# Changing a nanobody against an HPt domain-containing protein

The target was an HPt domain-containing protein from a Nitrospinaceae bacterium.

Target sequence, possibly one domain of the protein: MDLQDGKCNRQRIVVNIDPDLEELIPGYLGNRLKDIQNAQALLSTGDFESIQRMGHTMKGSGGGYGFDFISAIGLALEEDAKEKNVKNIQASLNSLCDFLERVQVVYK

Starting nanobody, numbered sequentially along the chain: QVQLVESGGGLVQAGGSLRLSCAASGFTSSLRFVAWYRQAPGKEREWVAAIATKSGETKYADSVKGRFTISRDNAKNTVYLQMNSLKPEDTAVYYCYVIHGSIYWGQGTQVTVSA

Predicted starting complex, target first:
């Protein structure tokens, strides 16, 4: 875990979003955090089909909310789940978590 | 030992083209997911493009759609970013980003587009 103080900046990832979507974005991103938690539970029970569906939904929705990277992760997650590759699923979930921690949304 | 080596950066005039490579070694199987990020001086890092290398399906940031093409050569464990119609605002360090059991970042390759 990297600790940050006033002299250390975490590398940010900027995403420009249409201001008309502003009220929807916190909920959308919050749901991605829930997806990470749910996927961990699904992994613990071996429910790869539900993880695959989650990836598919994420792939389809990200672009519409202005998050093309989330769509790309959804694609990776869908493919990893189809192959039942636990290690890659976890890596994809970690990538999503890292993005959510780093994203700087700019409405313009 | 896992290693990502970006190459293909350089100086080019606006309107020109470059092809970046991300060559992966030390992986036990073909790469599954590769993305390119870029970071301009004084700016935050931003995602550019990604490919799911098994299916070949691609995604692009709006700022590069129609100009950049990501592709793969699974036999060489290499992903390419073909950058056409380059603009000065494309000037940045470009990083390879790989998800394959873990997350890996390359060291970056500089692209400079002069007016």
């Amino acid at each position: 875990m990297d600790l940050q103080d006033g002299k250390c900046n975490r590398q940010r990832i900027v995403v420009n979003i249409d201001p008309d979507l502003e009220e929807l974005i916190p909920g959308y991103l919050g749901n991605r955090l829930k997806d990470i938690q749910n996927a961990q539970a699904l992994l613990s029970t071996g429910d790869f089909e539900s993880i695959q569906r989650m990836g598919h939904t994420m792939k389809g929705s990200g672009g519409g909310y202005g998050f093309d990277f989330i769509s790309a992760i959804g694609l990776a997650l869908e493919e990893d789940a189809k192959e039942k590759n636990v290690k890659n699923i976890q890596a994809s979930l970690n990538s999503l978590c890292d993005f959510l921690e780093r994203v700087q949304v700019v409405y313009k | 030992q896992v290693q990502l080596v970006e190459s293909g950066g350089g100086l080019v005039q606006a309107g020109g083209s470059l092809r970046l490579s991300c060559a992966a070694s030390g992986f036990t199987s073909s790469l599954r997911f590769v993305a390119w990020y870029r970071q301009a001086p004084g700016k935050e890092r931003e995602w550019v493009a990604a490919i799911a290398t098994k299916s070949g399906e691609t995604k692009y940031a709006d700022s590069v759609k129609g100009r950049f093409t990501i592709s793969r050569d699974n036999a060489k464990n290499t992903v390419y970013l073909q950058m056409n119609s380059l603009k000065p605002e494309d000037t940045a360090v470009y990083y390879c980003y790989v998800i394959h059991g873990s997350i890996y970042w390359g060291q970056g390759t500089q692209v400079t587009v002069s007016a």

Every structure, and every verdict on whether a change helped, hurt or maintained binding, was computed rather than measured.

## Y to Q at position 97

Changing Y to Q at position 97, in the binder's CDR3 loop, was predicted to impair binding. Glutamine kept a polar tip but gave up the aromatic ring. Neither the starting design nor this mutant could be placed reliably on the target, so contacts could not explain the result.

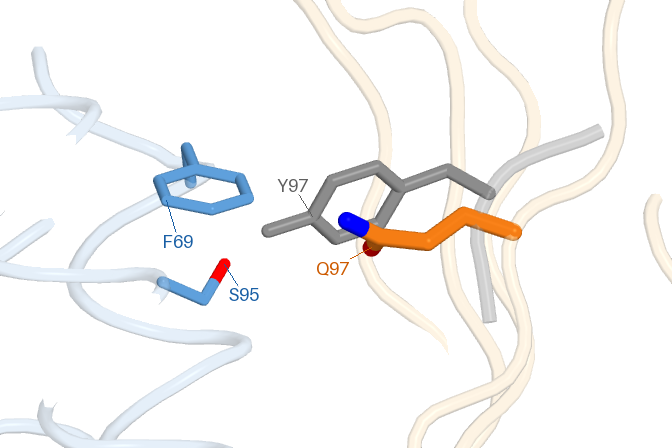
Y to Q at position 97, with the old side chain in gray, the new one in orange, and target residues F69 and S95 in blue. Here and below, any dashes link polar atoms that lie close in one sampled model; only those that persist from model to model count as bonds in the text.

## S to R at position 55 and Y to F at position 97

Together, S to R at position 55 in CDR2 and Y to F at position 97 were predicted to impair binding. One added a long, positive side chain and the other removed a hydroxyl. The binding geometry stayed uncertain, and their effects could not be separated.

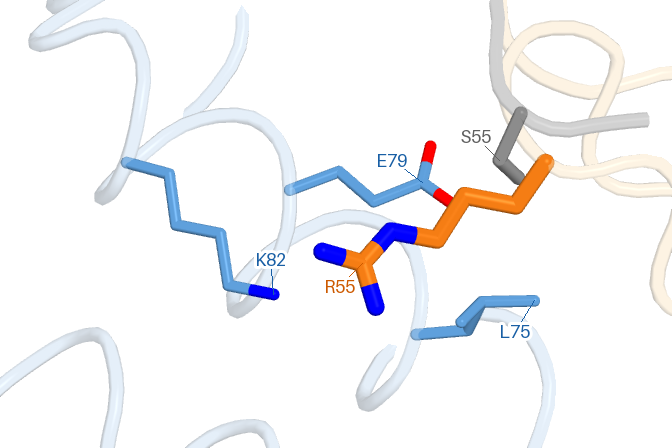
S to R at position 55, with target residues L75, E79 and K82.

## R to K at position 32

The prediction for R to K at position 32, in CDR1, was impaired binding. Lysine preserved the charge but lacked arginine's flat head, which can donate several hydrogen bonds. Without a dependable model of the complex, that remained only a possible cause.

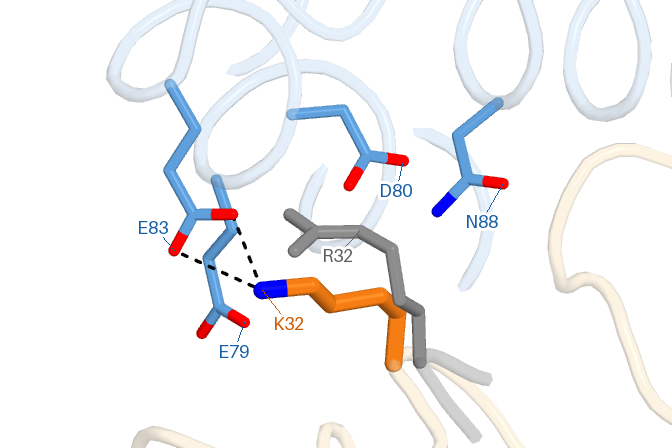
R to K at position 32, with target residues E79, D80, E83 and N88.

## R to F at position 32 and Y to V at position 97

Combining R to F at position 32 with Y to V at position 97 was predicted to impair binding. Both positions lost their polar groups, but again there were no trustworthy contacts to interpret. The starting design remained the running best.

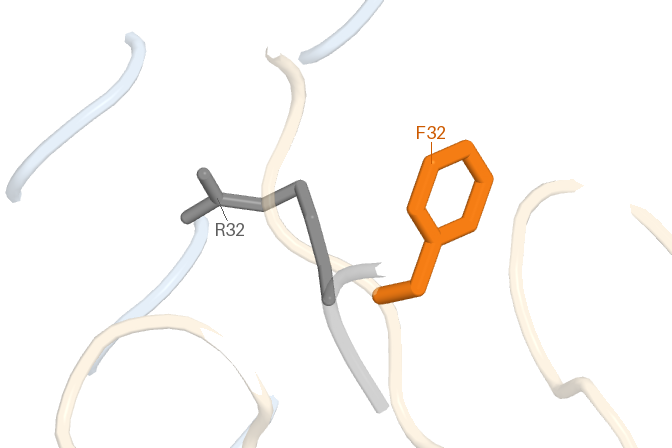
R to F at position 32, with the old binder laid onto the new pose and no target residue near enough to draw.

## K to F at position 59

Changing K to F at position 59, in CDR2, was predicted to improve binding. The nanobody now took up a well-defined position, with its F59 against target S71, A72 and L75. That small, largely nonpolar patch probably suited a flat aromatic ring better than a flexible, charged lysine, which is costly to remove from water. This mutant became the running best.

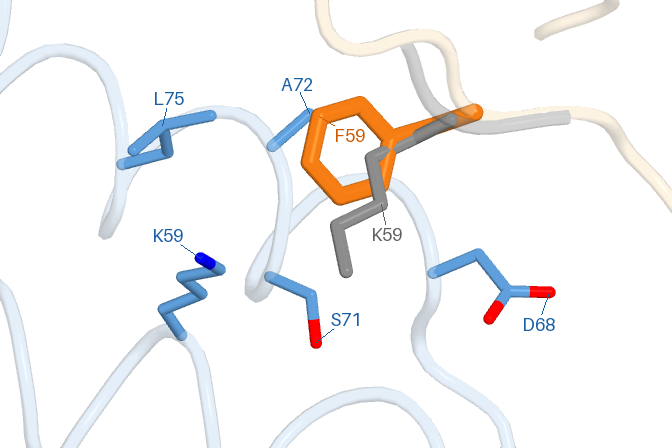
K to F at binder position 59, with the target's own K59, D68, S71, A72 and L75.

## A to Q at position 50

A to Q at position 50, in CDR2, was predicted to impair binding severely. Binder A50 had only grazed target A72, yet with glutamine the complex could no longer be modelled reliably. A light contact need not mean spare room: the alanine may have sat where a larger side chain could not fit. The running best kept A50.

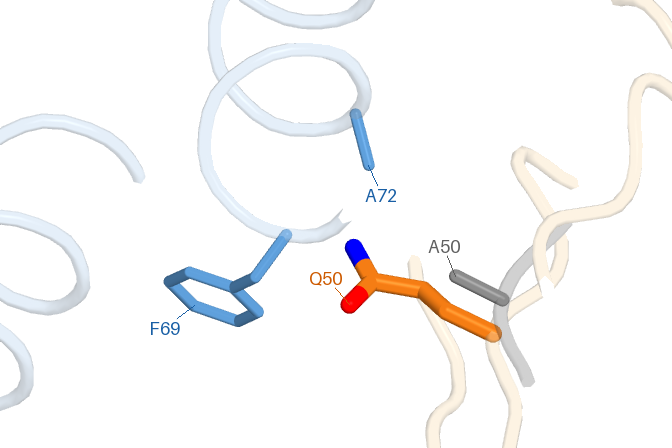
A to Q at position 50, with target residues F69 and A72.

## K to Y at position 54 and I to L at position 99

The mutant with K to Y at position 54 in CDR2 and I to L at position 99 in CDR3 was predicted to impair binding greatly. Binder K54 had formed a salt bridge with target E83, while binder I99 had rested on target A91 and S95. Tyrosine removed the charge, leucine shifted the side chain's branch point, and the mutant had no credible placement. Either change could have been responsible, and neither was kept.

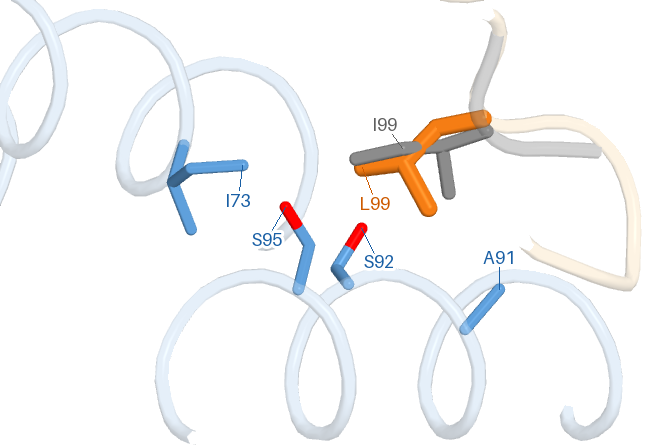
I to L at position 99, with target residues I73, A91, S92 and S95.

## T to H at position 53 and H to D at position 100

Binding was predicted to improve with T to H at position 53 in CDR2 and H to D at position 100 in CDR3. Binder T53 had made no consistent contact, whereas histidine brushed target E79. Position 100 only skimmed target N88 before and after, and binder K54 lost its packing against target E83. These contacts did not explain the gain. Both changes passed into the running best.

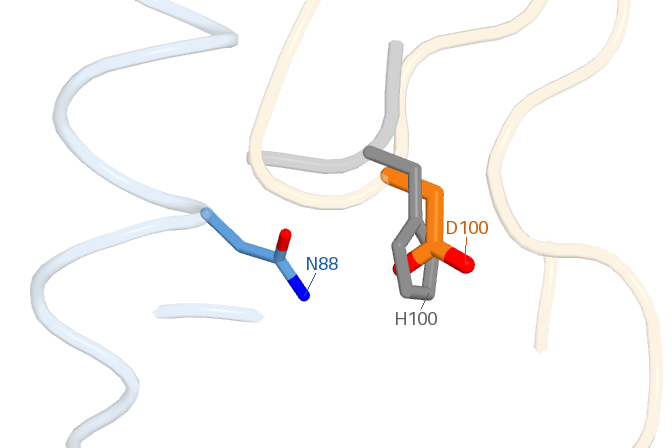
H to D at position 100, with target residue N88.

## A to P at position 52

A to P at position 52, in CDR2, was predicted to improve binding greatly. Alanine had reached only target L75, while proline lay against A72, L75 and A76. A slightly larger, still compact nonpolar side chain probably filled this helical surface more completely.

Elsewhere, binder H53 settled against target E79 and hydrogen-bonded to E83, and binder Y97 met target F69, although a backbone hydrogen bond from binder S55 to target E79 was lost. The mutant became the running best.

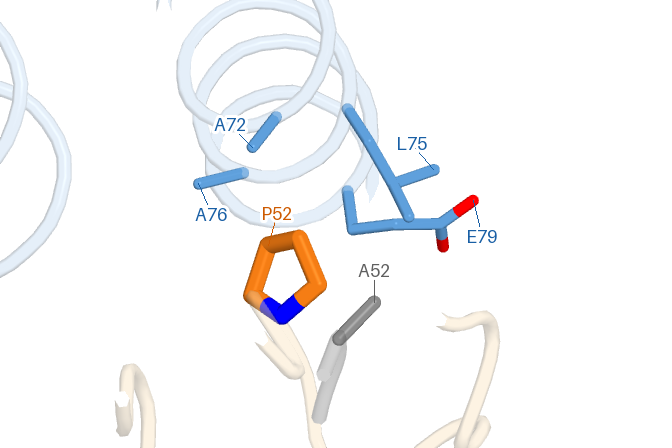
A to P at position 52, with target residues A72, L75, A76 and E79.

## A to W at position 50 and I to R at position 103

Pairing A to W at position 50 with I to R at position 103, in CDR3, was predicted to impair binding sharply. Binder A50 had lightly touched target A72, and binder I103 had leaned on target S95 and D98. The mutant gave no dependable complex. Crowding by tryptophan would fit the earlier glutamine result, but arginine could also have contributed. Both changes were dropped.

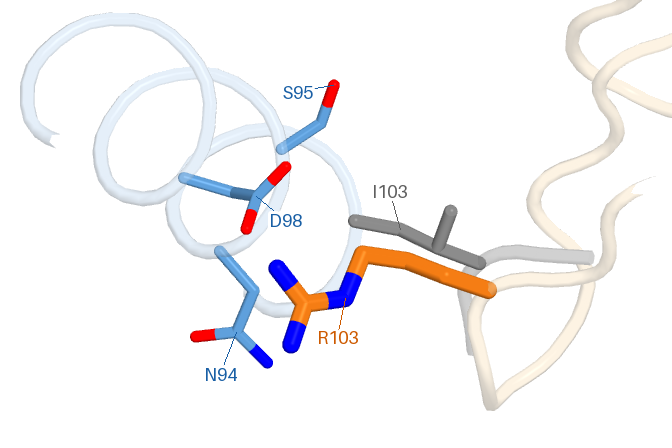
I to R at position 103, with the mutant laid onto the earlier design's pose beside target residues N94, S95 and D98.

## H to T at position 53 and I to L at position 103

H to T at position 53, a return to the starting residue, together with I to L at position 103, was predicted to improve binding. Threonine gave up the hydrogen bond to target E83 but contacted target L75 as well as E79. Leucine stayed against target S95 and no longer reached D98. Extra nonpolar contact at L75 may have helped, though neither change was tested alone. This became the running best, still carrying P52, F59 and D100.

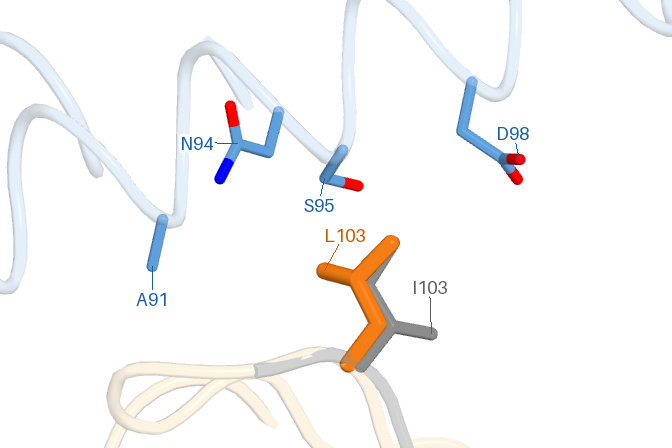
I to L at position 103, with target residues A91, N94, S95 and D98.

## I to M at position 99 and G to R at position 101

Two CDR3 changes, I to M at position 99 and G to R at position 101, were predicted to impair binding. Methionine retained the contacts with target A91 and S95 and added S92. Glycine had just grazed target K87, N88 and A91, whereas arginine pressed against K87, bringing two positive charges together. Binder T53 also gained target A76, and binder F59 lost target K59. Repulsion plausibly outweighed the added packing, although the methionine could not be cleared of blame. The running best stood.

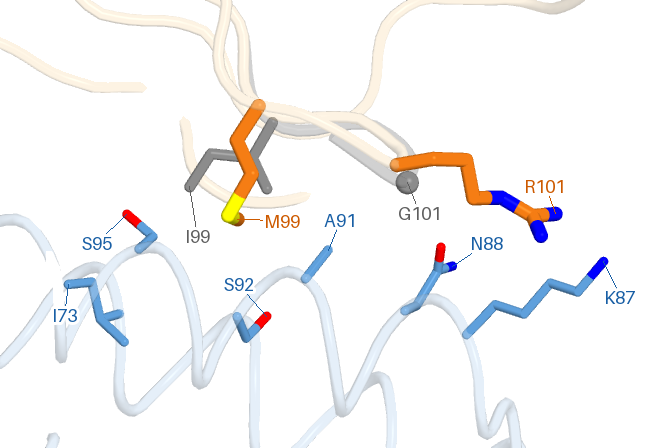
I to M at position 99 and G to R at position 101, with target residues I73, K87, N88, A91, S92 and S95.

## A to D at position 50 and E to Y at position 57

Greatly impaired binding was predicted for A to D at position 50 with E to Y at position 57, both in CDR2. Binder E57 had formed a salt bridge with target K59 and touched target L75. Tyrosine could not supply that charge, while aspartate put a charge where alanine had sat beside the nonpolar target A72. Either might explain why the mutant lacked a reliable placement. It was set aside.

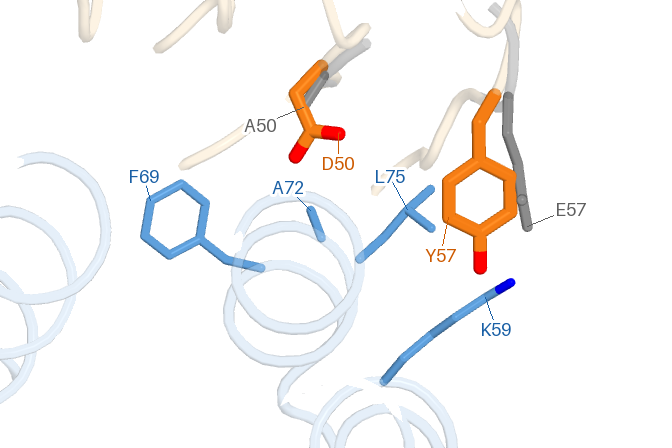
E to Y at position 57 and A to D at position 50, with the mutant laid onto the earlier design's pose beside target residues K59, F69, A72 and L75.

## F to I at position 59

F to I at position 59 was predicted to impair binding severely. In the running best, the ring spanned target K59, S71, A72 and L75, but isoleucine reached only A72. Salt bridges from binder E57 to target K59 and from binder K65 to target D68 also disappeared, although binder T53 gained a hydrogen bond to target E79. Hydrophobicity alone was apparently insufficient without the ring's breadth, and phenylalanine stayed.

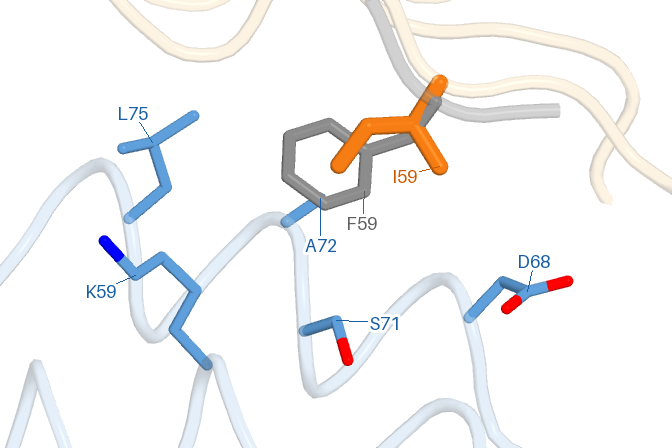
F to I at binder position 59, with target residues K59, D68, S71, A72 and L75.

## F to Y at position 33

Changing F to Y at position 33, in CDR1, was predicted to impair binding greatly. Phenylalanine had nestled among target F69, A72, I73 and A76, and tyrosine kept all but F69. Binder Y37 also lost target I13 and binder F59 lost target K59, while binder E44 gained a hydrogen bond to the backbone of target R12. The added hydroxyl probably fitted poorly in such nonpolar surroundings and shifted the interface. The running best retained F33.

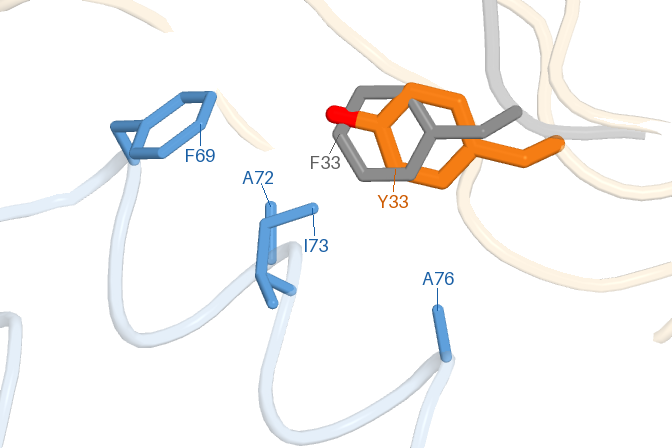
F to Y at position 33, with target residues F69, A72, I73 and A76.

## P to V at position 52

P to V at position 52 was predicted to leave binding about the same. Valine covered target A72, L75 and A76 just as proline had, suggesting that compact nonpolar bulk mattered more than proline's rigid backbone. Binder F33 lost target A76 and binder F59 lost target K59, with no evident net cost. The running best kept proline.

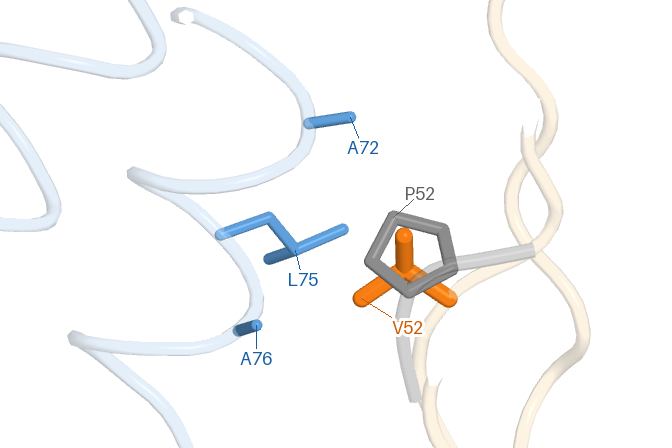
P to V at position 52, with target residues A72, L75 and A76.

## F to R at position 59

For F to R at position 59, the prediction was severely impaired binding. Arginine hydrogen-bonded to target S71 and touched A72, but lost the ring's contacts with target K59 and L75. The salt bridges made by binder E57 and K65 vanished, though binder T53 gained target A76. A new hydrogen bond seemed a poor exchange for broad aromatic packing, and the change was not kept.

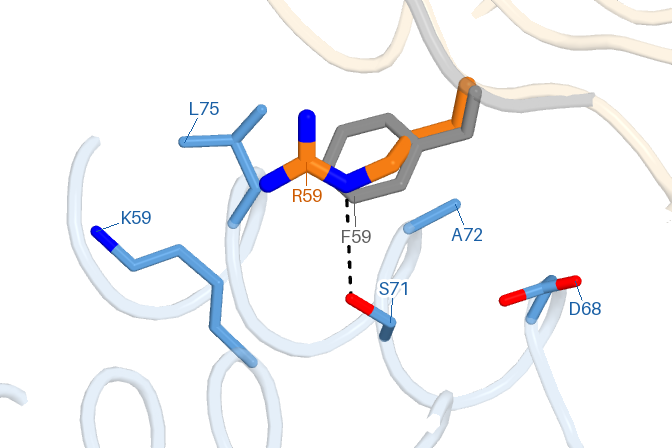
F to R at binder position 59, with target residues K59, D68, S71, A72 and L75.

## F to L at position 59 and Y to M at position 97

F to L at position 59 with Y to M at position 97 was predicted to impair binding greatly. The mutant lacked both the ring that had covered target K59, S71, A72 and L75 and the tyrosine that had hydrogen-bonded to target S95. It could not be positioned with confidence and was discarded. The result agreed with earlier changes at both positions, without showing which loss mattered more.

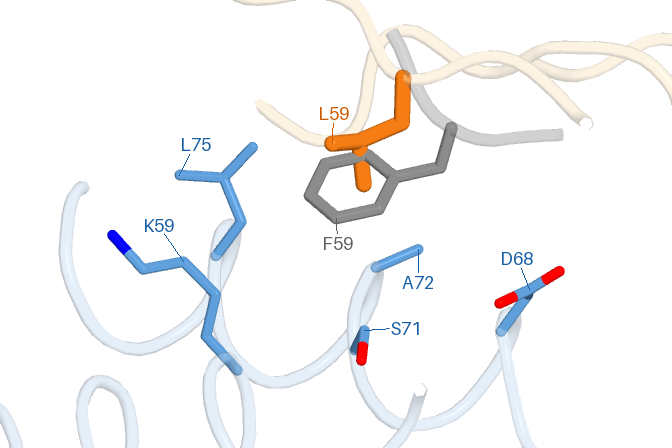
F to L at binder position 59, with target residues K59, D68, S71, A72 and L75.

## The best design

The best design overall came from H to T at position 53 with I to L at position 103. Relative to the start, it carried A to P at position 52, K to F at position 59, H to D at position 100 and I to L at position 103. Its interface was modelled with confidence, and its predicted binding was greatly improved.

Its sequence was: QVQLVESGGGLVQAGGSLRLSCAASGFTSSLRFVAWYRQAPGKEREWVAAIPTKSGETFYADSVKGRFTISRDNAKNTVYLQMNSLKPEDTAVYYCYVIDGSLYWGQGTQVTVSA

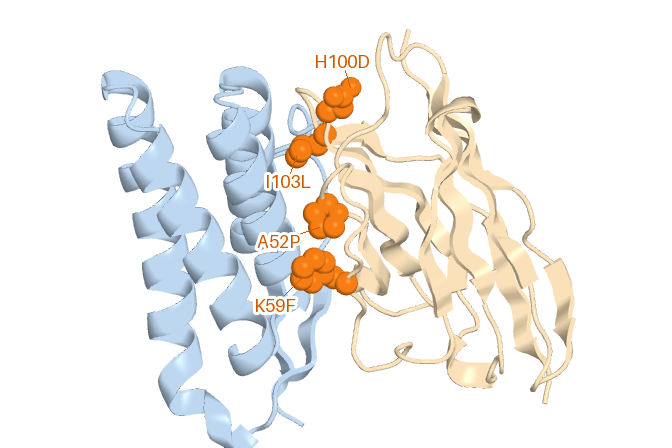
The whole final complex, with the target in pale blue, the binder in pale orange, and side chains that differ from the start as orange spheres.

## What this target wanted from a binder

The predictions favored close nonpolar packing on the helical surface around target A72. Binder position 59 did best with phenylalanine, position 33 with a ring lacking a hydroxyl, and position 52 with compact proline or valine. In CDR3, binder Y97 hydrogen-bonded to target S95, with the aliphatic I99 and L103 packed against the same residue.

The favored model also paired binder R32 with target D80, binder E57 with target K59, and binder K65 with target D68. Binder framework residues Y37 and W47 met target F69, and binder R45 made backbone hydrogen bonds with target R12 and V14, though these framework positions were never varied.

The predictions argued against aliphatic or positive replacements at binder position 59, tyrosine at 33, and the replacements tried for R32 and Y97. Less certainly, since the changes came in pairs, they disfavored losing binder E57 or placing a positive charge beside target K87. They favored keeping binder position 50 small, as every mutant that enlarged it fared far worse.